Antibody Fv designs against an acyl carrier protein

The target is an acyl carrier protein from Alphaproteobacteria: MTDGEALYNITSIVRDQLDDEAIVLDMDTVATSVEGWDSLSHVRIMIAVEEEFGVKFRTSEIAGLKNVGDLVRLVKNRD

The starting Fv, numbered sequentially along each chain, is: VH: QVQLQESGGDLVKPGGSLRLSCAASGFTVIYISMNWVRQAPGKGLEWLSSIFGRGGKINYADSVKGRFTISRDNAKNSLYLQMNSLRAEDTAVYYCARESIDPSAPGAFAYWGQGTLVTVSS VL: QSALTQPPSASGSPGQSVTISCTGTSSMVKYMGYVSWYQQHPGKAPKLMIYEATKRPSGVPDRFSGSKSGNTASLTVSGLQAEDEADYFCSSLAGRHIVVFGGGTKLTVL

Co-folded model of the target and the binder:
Amino acid sequence: MTDGEALYNITSIVRDQLDDEAIVLDMDTVATSVEGWDSLSHVRIMIAVEEEFGVKFRTSEIAGLKNVGDLVRLVKNRD
Amino acid sequence: QVQLQESGGDLVKPGGSLRLSCAASGFTVIYISMNWVRQAPGKGLEWLSSIFGRGGKINYADSVKGRFTISRDNAKNSLYLQMNSLRAEDTAVYYCARESIDPSAPGAFAYWGQGTLVTVSS
Amino acid sequence: QSALTQPPSASGSPGQSVTISCTGTSSMVKYMGYVSWYQQHPGKAPKLMIYEATKRPSGVPDRFSGSKSGNTASLTVSGLQAEDEADYFCSSLAGRHIVVFGGGTKLTVL
Repeated sequence: MTDGEALYNITSIVRDQLDDEAIVLDMDTVATSVEGWDSLSHVRIMIAVEEEFGVKFRTSEIAGLKNVGDLVRLVKNRD
Repeated sequence: QVQLQESGGDLVKPGGSLRLSCAASGFTVIYISMNWVRQAPGKGLEWLSSIFGRGGKINYADSVKGRFTISRDNAKNSLYLQMNSLRAEDTAVYYCARESIDPSAPGAFAYWGQGTLVTVSS
Repeated sequence: QSALTQPPSASGSPGQSVTISCTGTSSMVKYMGYVSWYQQHPGKAPKLMIYEATKRPSGVPDRFSGSKSGNTASLTVSGLQAEDEADYFCSSLAGRHIVVFGGGTKLTVL
């Protein structure tokens, strides 16, 4: 799975969870810059990412995320 | 190199069934939205269905909802369209199409197969 | 019946410019930033020419350009050549992973 594939999937997940087809993410996007991405939707988004990629995140890994690129790297490193 | 190749088009009678296949190479079908689009002879393009994600989120156009079923086989990296209760107006070239991977280009089909012809006639 | 309306035909002479419109219903205004344009020669699969209303994929000549204003997207083909004679379709999102096509425009090069 490439960075591009991961970013594409994460973008689709965020659009679905926030009900906003216009959202465009890049590797540098910070959650707080995205309308509707707050502490409650963040939990839903993380659960949806875990389900889509078939992974489980530790709480420390979620807390350490700074941007979407960190999330891309986190899902890719789960071989 | 991304490639898509449809197969399974045939002549069938009204009320019949047919299954189309689309073999994909150069990418993995579960990571990107896969779509079926048709074109009746001398007519425009009509989007039919999409499938996306590991969970297989599916959408259908109203014209085929309840009659057509999109599916995929991840082990074969292939997309399918099961067509039931076929009608004369389903006569068309059927394409599989893949979205651009660019997140800014949702709904842009960057890759198409060459199509497979389905004829529904008595 | 499509939520996107195109003229059925357009024409121009070699070297001229032609503009093809794609007009959405009022409900489509929020999607007009996601218009794509496809070129289709007879017997061939569609080819993506423009995405995100204005962007060209690699390998598409810069004489193909896209624009939008309100609920209308436009494809402009400048410096018309014989090989530009084809059908042109616009498309846009109508929801998450849901797409709609315009009815198509037959471009004739005189």

All structures and outcomes here are computed predictions, not experimental measurements.

The first mutant combines heavy Glu99Asp in CDR-H3 with light Gly95Phe in CDR-L3. Heavy Glu99 hydrogen-bonds to target Tyr8, and light Gly95 grazes target Glu21. With both substitutions, the Fv is predicted to grip the target more loosely than its parent, the starting design, which is kept. No reliable pose emerges. The shorter aspartate may fall short of target Tyr8, or the phenylalanine may crowd the loop.

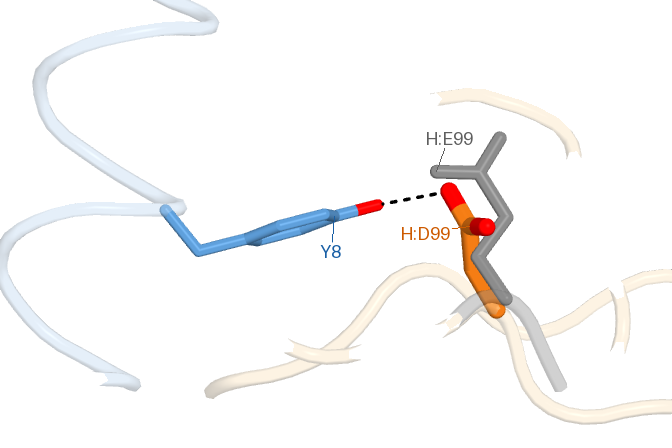
Heavy Glu99Asp beside target Tyr8, with the old side chain in gray, the new one in orange and target residues in blue. Throughout, dashed lines are the polar contacts of just the one model drawn; a bond that most other predictions lack is treated as absent in the text.

Heavy Tyr31Leu changes a CDR-H1 residue that rests against target Met1 and Glu5 and hydrogen-bonds through its backbone to target Asn9. The mutant is predicted to bind about the same, and the parent stays. Leucine gives up target Met1 but keeps the other contacts, suggesting that the aromatic ring is dispensable.

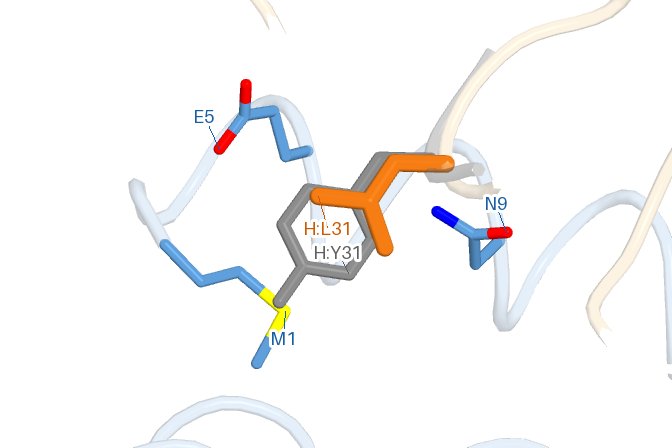
Heavy Tyr31Leu with target Met1, Glu5 and Asn9.

Light Tyr31His alters a CDR-L1 residue lying against target Glu21. Predicted binding is essentially unchanged, so the substitution is not kept. Histidine holds the contact and adds a hydrogen bond to that glutamate, perhaps one worth little more than the bonds to water it replaces.

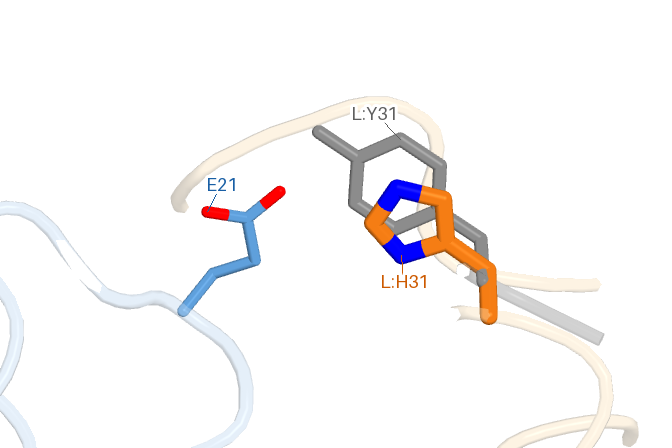
Light Tyr31His with target Glu21.

Heavy Phe27Ile in CDR-H1 comes paired with heavy Ser100Gly in CDR-H3. The phenylalanine has no consistent target contact, and the serine only brushes target Tyr8. The model estimates that the pair greatly diminishes binding, and it is dropped. The complex cannot be placed with confidence, and the old contacts do not explain so large a loss. Either substitution might unsettle a loop, by removing internal support or adding flexibility.

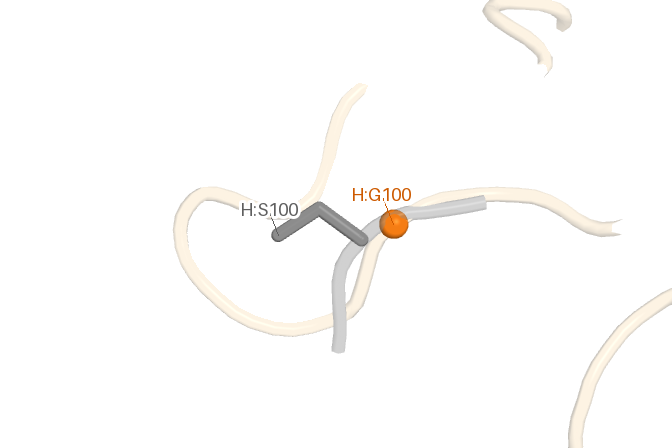
Heavy Ser100Gly, with no target residue near enough to draw.

Another mutant joins heavy Tyr31Arg to heavy Phe52Ala. Heavy Tyr31 meets target Met1, Glu5 and Asn9, while heavy Phe52, in CDR-H2, covers target Tyr8, Asn9 and Ser12 on the first helix. The predicted outcome is a large loss, and the parent stands. There is no dependable pose to inspect. Removing a broad ring from the helix face is a plausible cause, though the arginine could contribute.

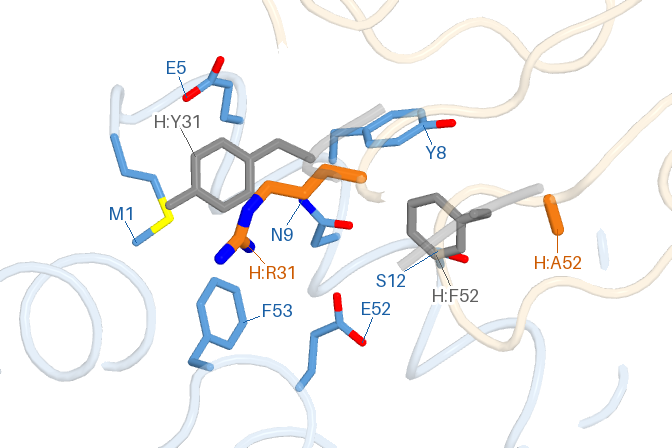
Heavy Tyr31Arg and Phe52Ala with target Met1, Glu5, Tyr8, Asn9, Ser12, Glu52 and Phe53.

Heavy Gly55Leu adds a side chain in CDR-H2, where the glycine makes only glancing contact with target Glu52. The Fv is now expected to grip more tightly, and this mutant becomes the parent. Leucine lies against target Glu51 and Glu52. Heavy Arg54 also gains a hydrogen bond to the backbone of target Glu51, and heavy Ser104 meets target Val24. The leucine probably helps by covering unused surface, since even glutamates offer nonpolar carbons below their charged tips.

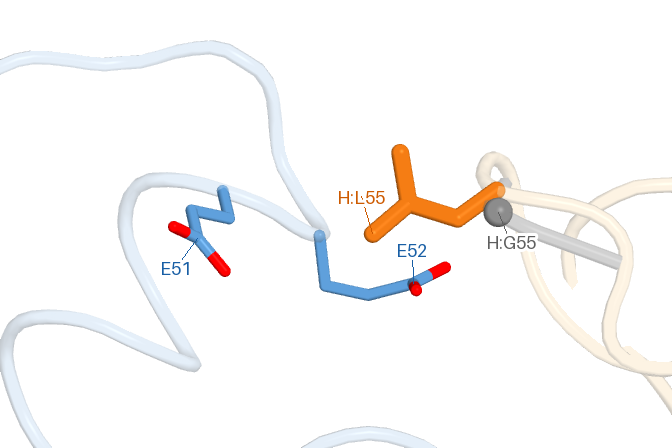
Heavy Gly55Leu with target Glu51 and Glu52.

Heavy Ile101Val and Pro103Gly are made together in CDR-H3. In the parent, the isoleucine sits against target Gly4, Glu5 and Tyr8, and the proline contacts target Leu7 and Thr11, with a backbone hydrogen bond to target Arg15. The pair is predicted to bind worse and is set aside. Valine makes no lasting contact, glycine just skims target Tyr8, and heavy Ser104 leaves target Val24. A smaller, more flexible loop tip seems to lose its seat on the helix.

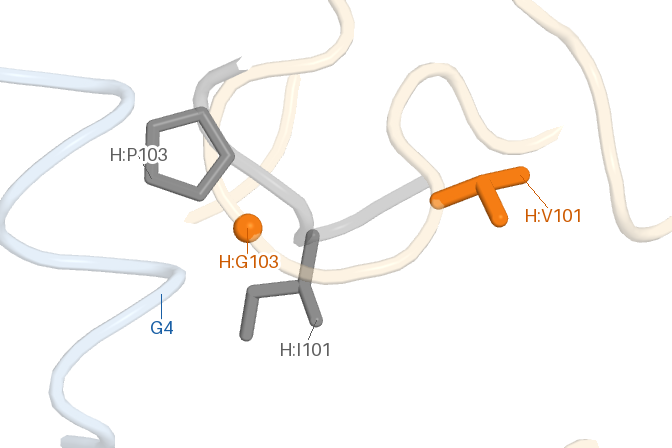
Heavy Ile101Val and Pro103Gly near target Gly4, with the old binder overlaid on the new pose.

Heavy Ile101Ala, on its own, shortens the side chain that meets target Gly4, Glu5 and Tyr8. Computed binding is weakened, and the parent is retained. Alanine scarcely reaches target Gly4 and Tyr8, and the backbone hydrogen bond from heavy Ser33 to target Tyr8 disappears. Isoleucine likely fills the space that the target's glycine leaves on the helix surface.

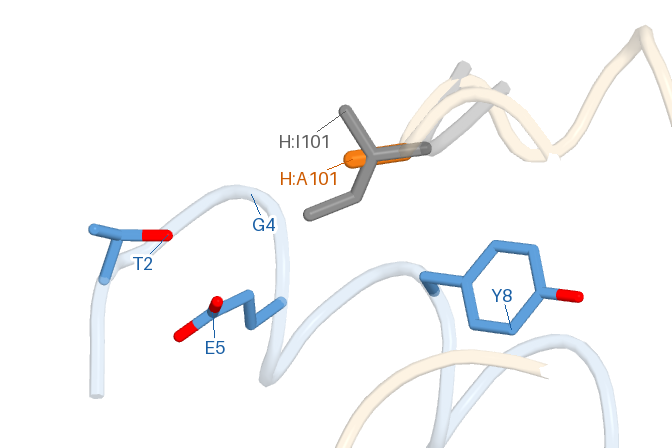
Heavy Ile101Ala with target Thr2, Gly4, Glu5 and Tyr8.

Heavy Ile101Lys and Pro103Arg put positive charges at the positions facing target Gly4, Glu5 and Tyr8 and target Leu7, Thr11 and Arg15, respectively. The model estimates diminished binding, so neither is kept. Lysine forms a salt bridge with target Glu5 but loses the isoleucine's packing. Arginine keeps the proline's contacts and adds target Tyr8, a hydrogen bond to the backbone of target Leu25 and a salt bridge with target Asp26. Heavy Ser33 again loses its bond to target Tyr8. The new charge pairs apparently cannot make up for a compact nonpolar fit.

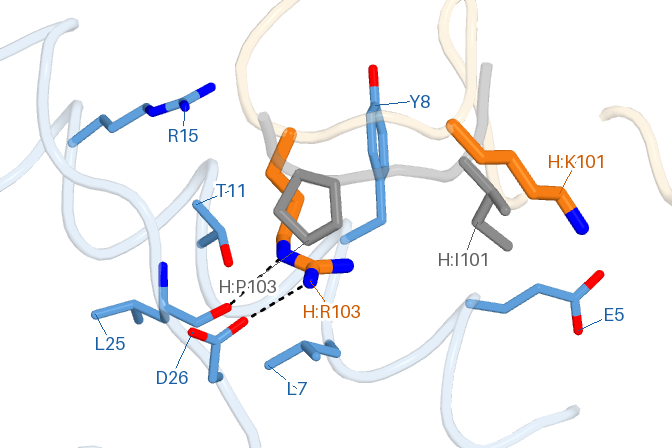
Heavy Pro103Arg and Ile101Lys with target Glu5, Leu7, Tyr8, Thr11, Arg15, Leu25 and Asp26.

Heavy Thr28Gln and Tyr31Glu both fall in CDR-H1. The threonine lightly touches target Glu5, and the tyrosine contacts target Met1, Glu5 and Asn9. The predicted result is a wash, leaving the parent in place. Glutamine makes no regular contact, while glutamate keeps the backbone bond to target Asn9 and lies against target Glu5 despite their like charges. Heavy Arg54 loses its hydrogen bonds to the backbone of target Glu51 and Glu52. As with leucine, the backbone at heavy position 31 seems to matter more than the side chain.

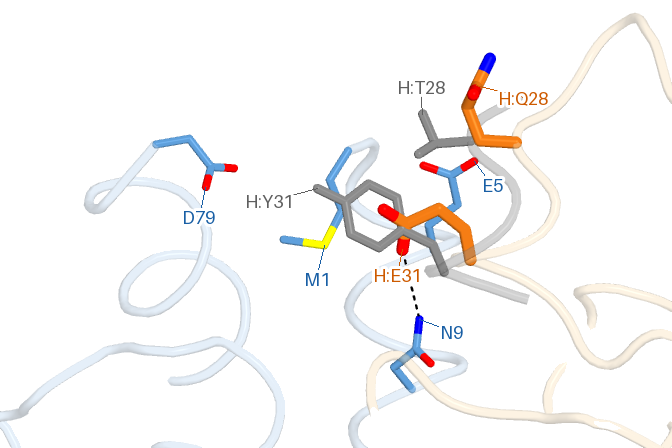
Heavy Tyr31Glu and Thr28Gln with target Met1, Glu5, Asn9 and Asp79.

Heavy Ser33Ala in CDR-H1 is combined with heavy Pro106Arg in CDR-H3. The serine bonds through its backbone to target Tyr8, and the proline leans on target Arg15. This mutant is expected to hold the target more tightly and becomes the parent. Alanine preserves the backbone bond. Arginine stays against target Arg15, despite the like charge, and extends to target Ala22, hydrogen-bonding to the backbone of target Glu21 and Ala22. Light Tyr34 loses its own bond to the latter. The longer reach into this target loop may explain the gain, but neither substitution is tested alone.

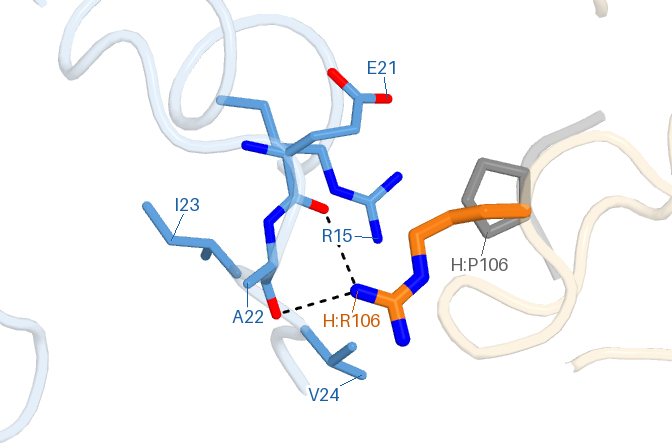
Heavy Pro106Arg with target Arg15, Glu21, Ala22, Ile23 and Val24.

Heavy Ala33Val and Arg106Tyr revisit those positions, where alanine bonds to target Tyr8 and arginine spans target Arg15, Glu21 and Ala22. Binding is predicted to be much the same, so alanine and arginine stay. Valine keeps the backbone bond and adds side-chain contact with target Tyr8. Tyrosine lies against target Arg15 and Glu21 and hydrogen-bonds to the glutamate, while heavy Pro103 loses touch with target Leu7. Heavy position 106 may need reach and a hydrogen-bond donor more than a positive charge.

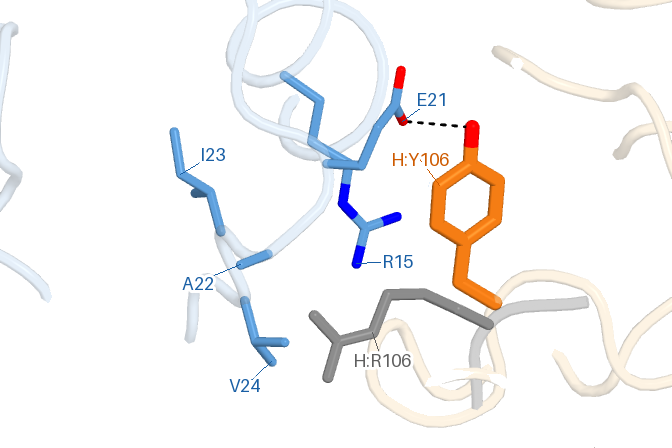
Heavy Arg106Tyr with target Arg15, Glu21, Ala22, Ile23 and Val24.

Heavy Ser100Asp accompanies light Tyr34Phe in CDR-L1. The serine brushes target Tyr8, and the tyrosine now only grazes target Glu21 and Ala22. Predicted binding improves, and both substitutions enter the parent. Aspartate remains at the fringe of target Tyr8, but phenylalanine settles against target Glu21 and Ala22. Shedding a hydroxyl that no longer bonds to the target may let the ring sit closer, though the aspartate could also help by shaping CDR-H3.

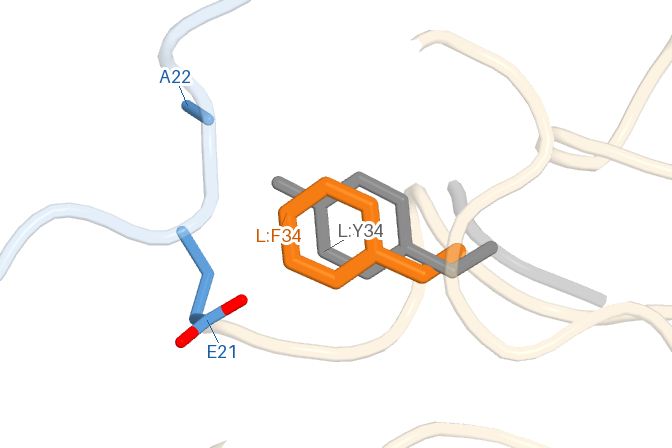
Light Tyr34Phe with target Glu21 and Ala22.

Heavy Tyr31Arg returns, this time with heavy Ile101Val. The tyrosine contacts target Met1, Glu5 and Asn9, and the isoleucine target Gly4, Glu5 and Tyr8. The model estimates weaker binding, and the pair is discarded. Arginine keeps the old contacts, reaches target Phe53, and forms a salt bridge with target Glu52 and a hydrogen bond to its backbone. However, valine loses target Tyr8, and heavy Leu55 comes away from target Glu52. The shorter valine fits the alanine result as a cause, but the arginine may also displace the leucine.

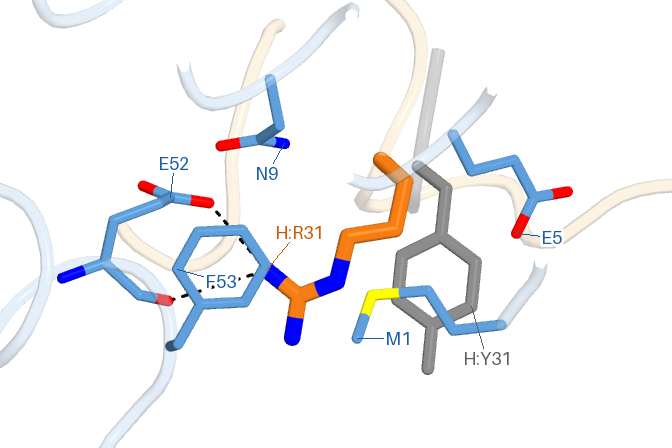
Heavy Tyr31Arg with target Met1, Glu5, Asn9, Glu52 and Phe53.

Heavy Arg54Gln in CDR-H2 is paired with light Val29Gly in CDR-L1. The arginine rests on target Glu52 and bonds to it through its own backbone, while the valine has no persistent target contact. The predicted outcome is about even, and the parent is kept. Glutamine loses the side-chain contact but retains the backbone bond, and glycine stays clear of the target. The arginine's charge appears to add little.

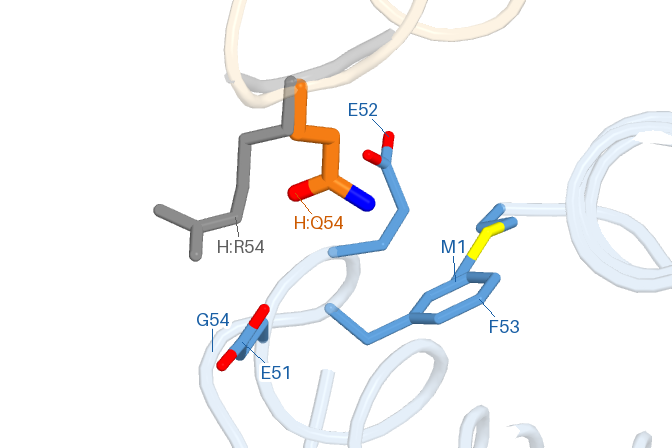
Heavy Arg54Gln with target Met1, Glu51, Glu52, Phe53 and Gly54.

Heavy Pro103Thr is made with light Gly33Asn in CDR-L1. The proline engages target Leu7, Thr11 and Arg15, whereas the glycine has no regular target contact. The mutant is expected to grip more loosely and is not carried forward. Neither new residue holds a contact, and heavy Phe52 loses target Asn9, heavy Ile101 loses target Tyr8, and light Arg96 loses its bond to the backbone of target Arg15. Proline's rigidity may position CDR-H3, although every replacement for it comes with a second substitution.

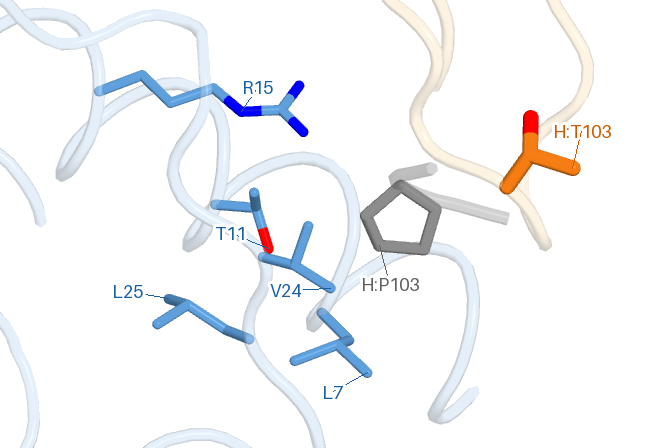
Heavy Pro103Thr with target Leu7, Thr11, Arg15, Val24 and Leu25.

The best design carries heavy Ser33Ala, Gly55Leu, Ser100Asp and Pro106Arg, plus light Tyr34Phe. It has a confidently modelled interface and is predicted to bind far better than the starting Fv. Its sequence is: VH: QVQLQESGGDLVKPGGSLRLSCAASGFTVIYIAMNWVRQAPGKGLEWLSSIFGRLGKINYADSVKGRFTISRDNAKNSLYLQMNSLRAEDTAVYYCAREDIDPSARGAFAYWGQGTLVTVSS VL: QSALTQPPSASGSPGQSVTISCTGTSSMVKYMGFVSWYQQHPGKAPKLMIYEATKRPSGVPDRFSGSKSGNTASLTVSGLQAEDEADYFCSSLAGRHIVVFGGGTKLTVL

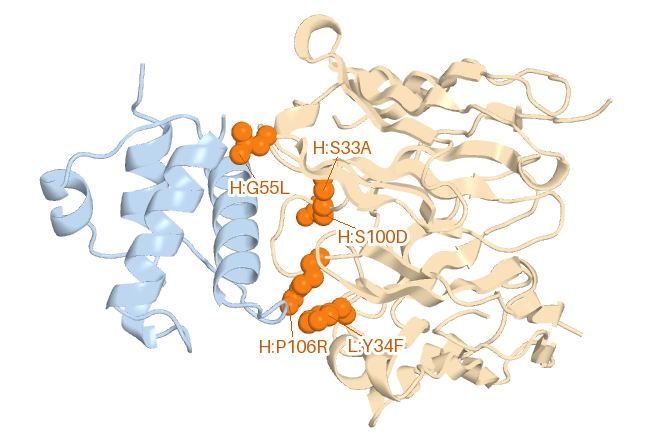
The final complex, with the target in pale blue, the binder in pale orange and side chains that differ from the start as orange spheres.

The predictions favor a close, largely nonpolar fit on the target's first helix around Tyr8. That fit uses isoleucine at heavy 101, proline at heavy 103 and phenylalanine at heavy 52, supported by hydrogen bonds from heavy Glu99 and the backbone at heavy 31 and 33. Leucine at heavy 55 extends the interface over target Glu51 and Glu52 and is the only gain traced to a single substitution. Around target Glu21 and Ala22, the favored designs have a long hydrogen-bond donor at heavy 106 and phenylalanine at light 34. Light Arg96 forms salt bridges with target Asp16, Asp19 and Glu21, and light His97 bonds to target Ser12, though neither is varied.

Heavy 31, heavy 54 and light 31 appear to allow some freedom. The predictions argue against shrinking heavy Ile101 and, less directly, against replacing heavy Phe52, Glu99 or Pro103 or putting glycine in CDR-H3. Although the target is acidic, they do not favor trading close packing for extra salt bridges.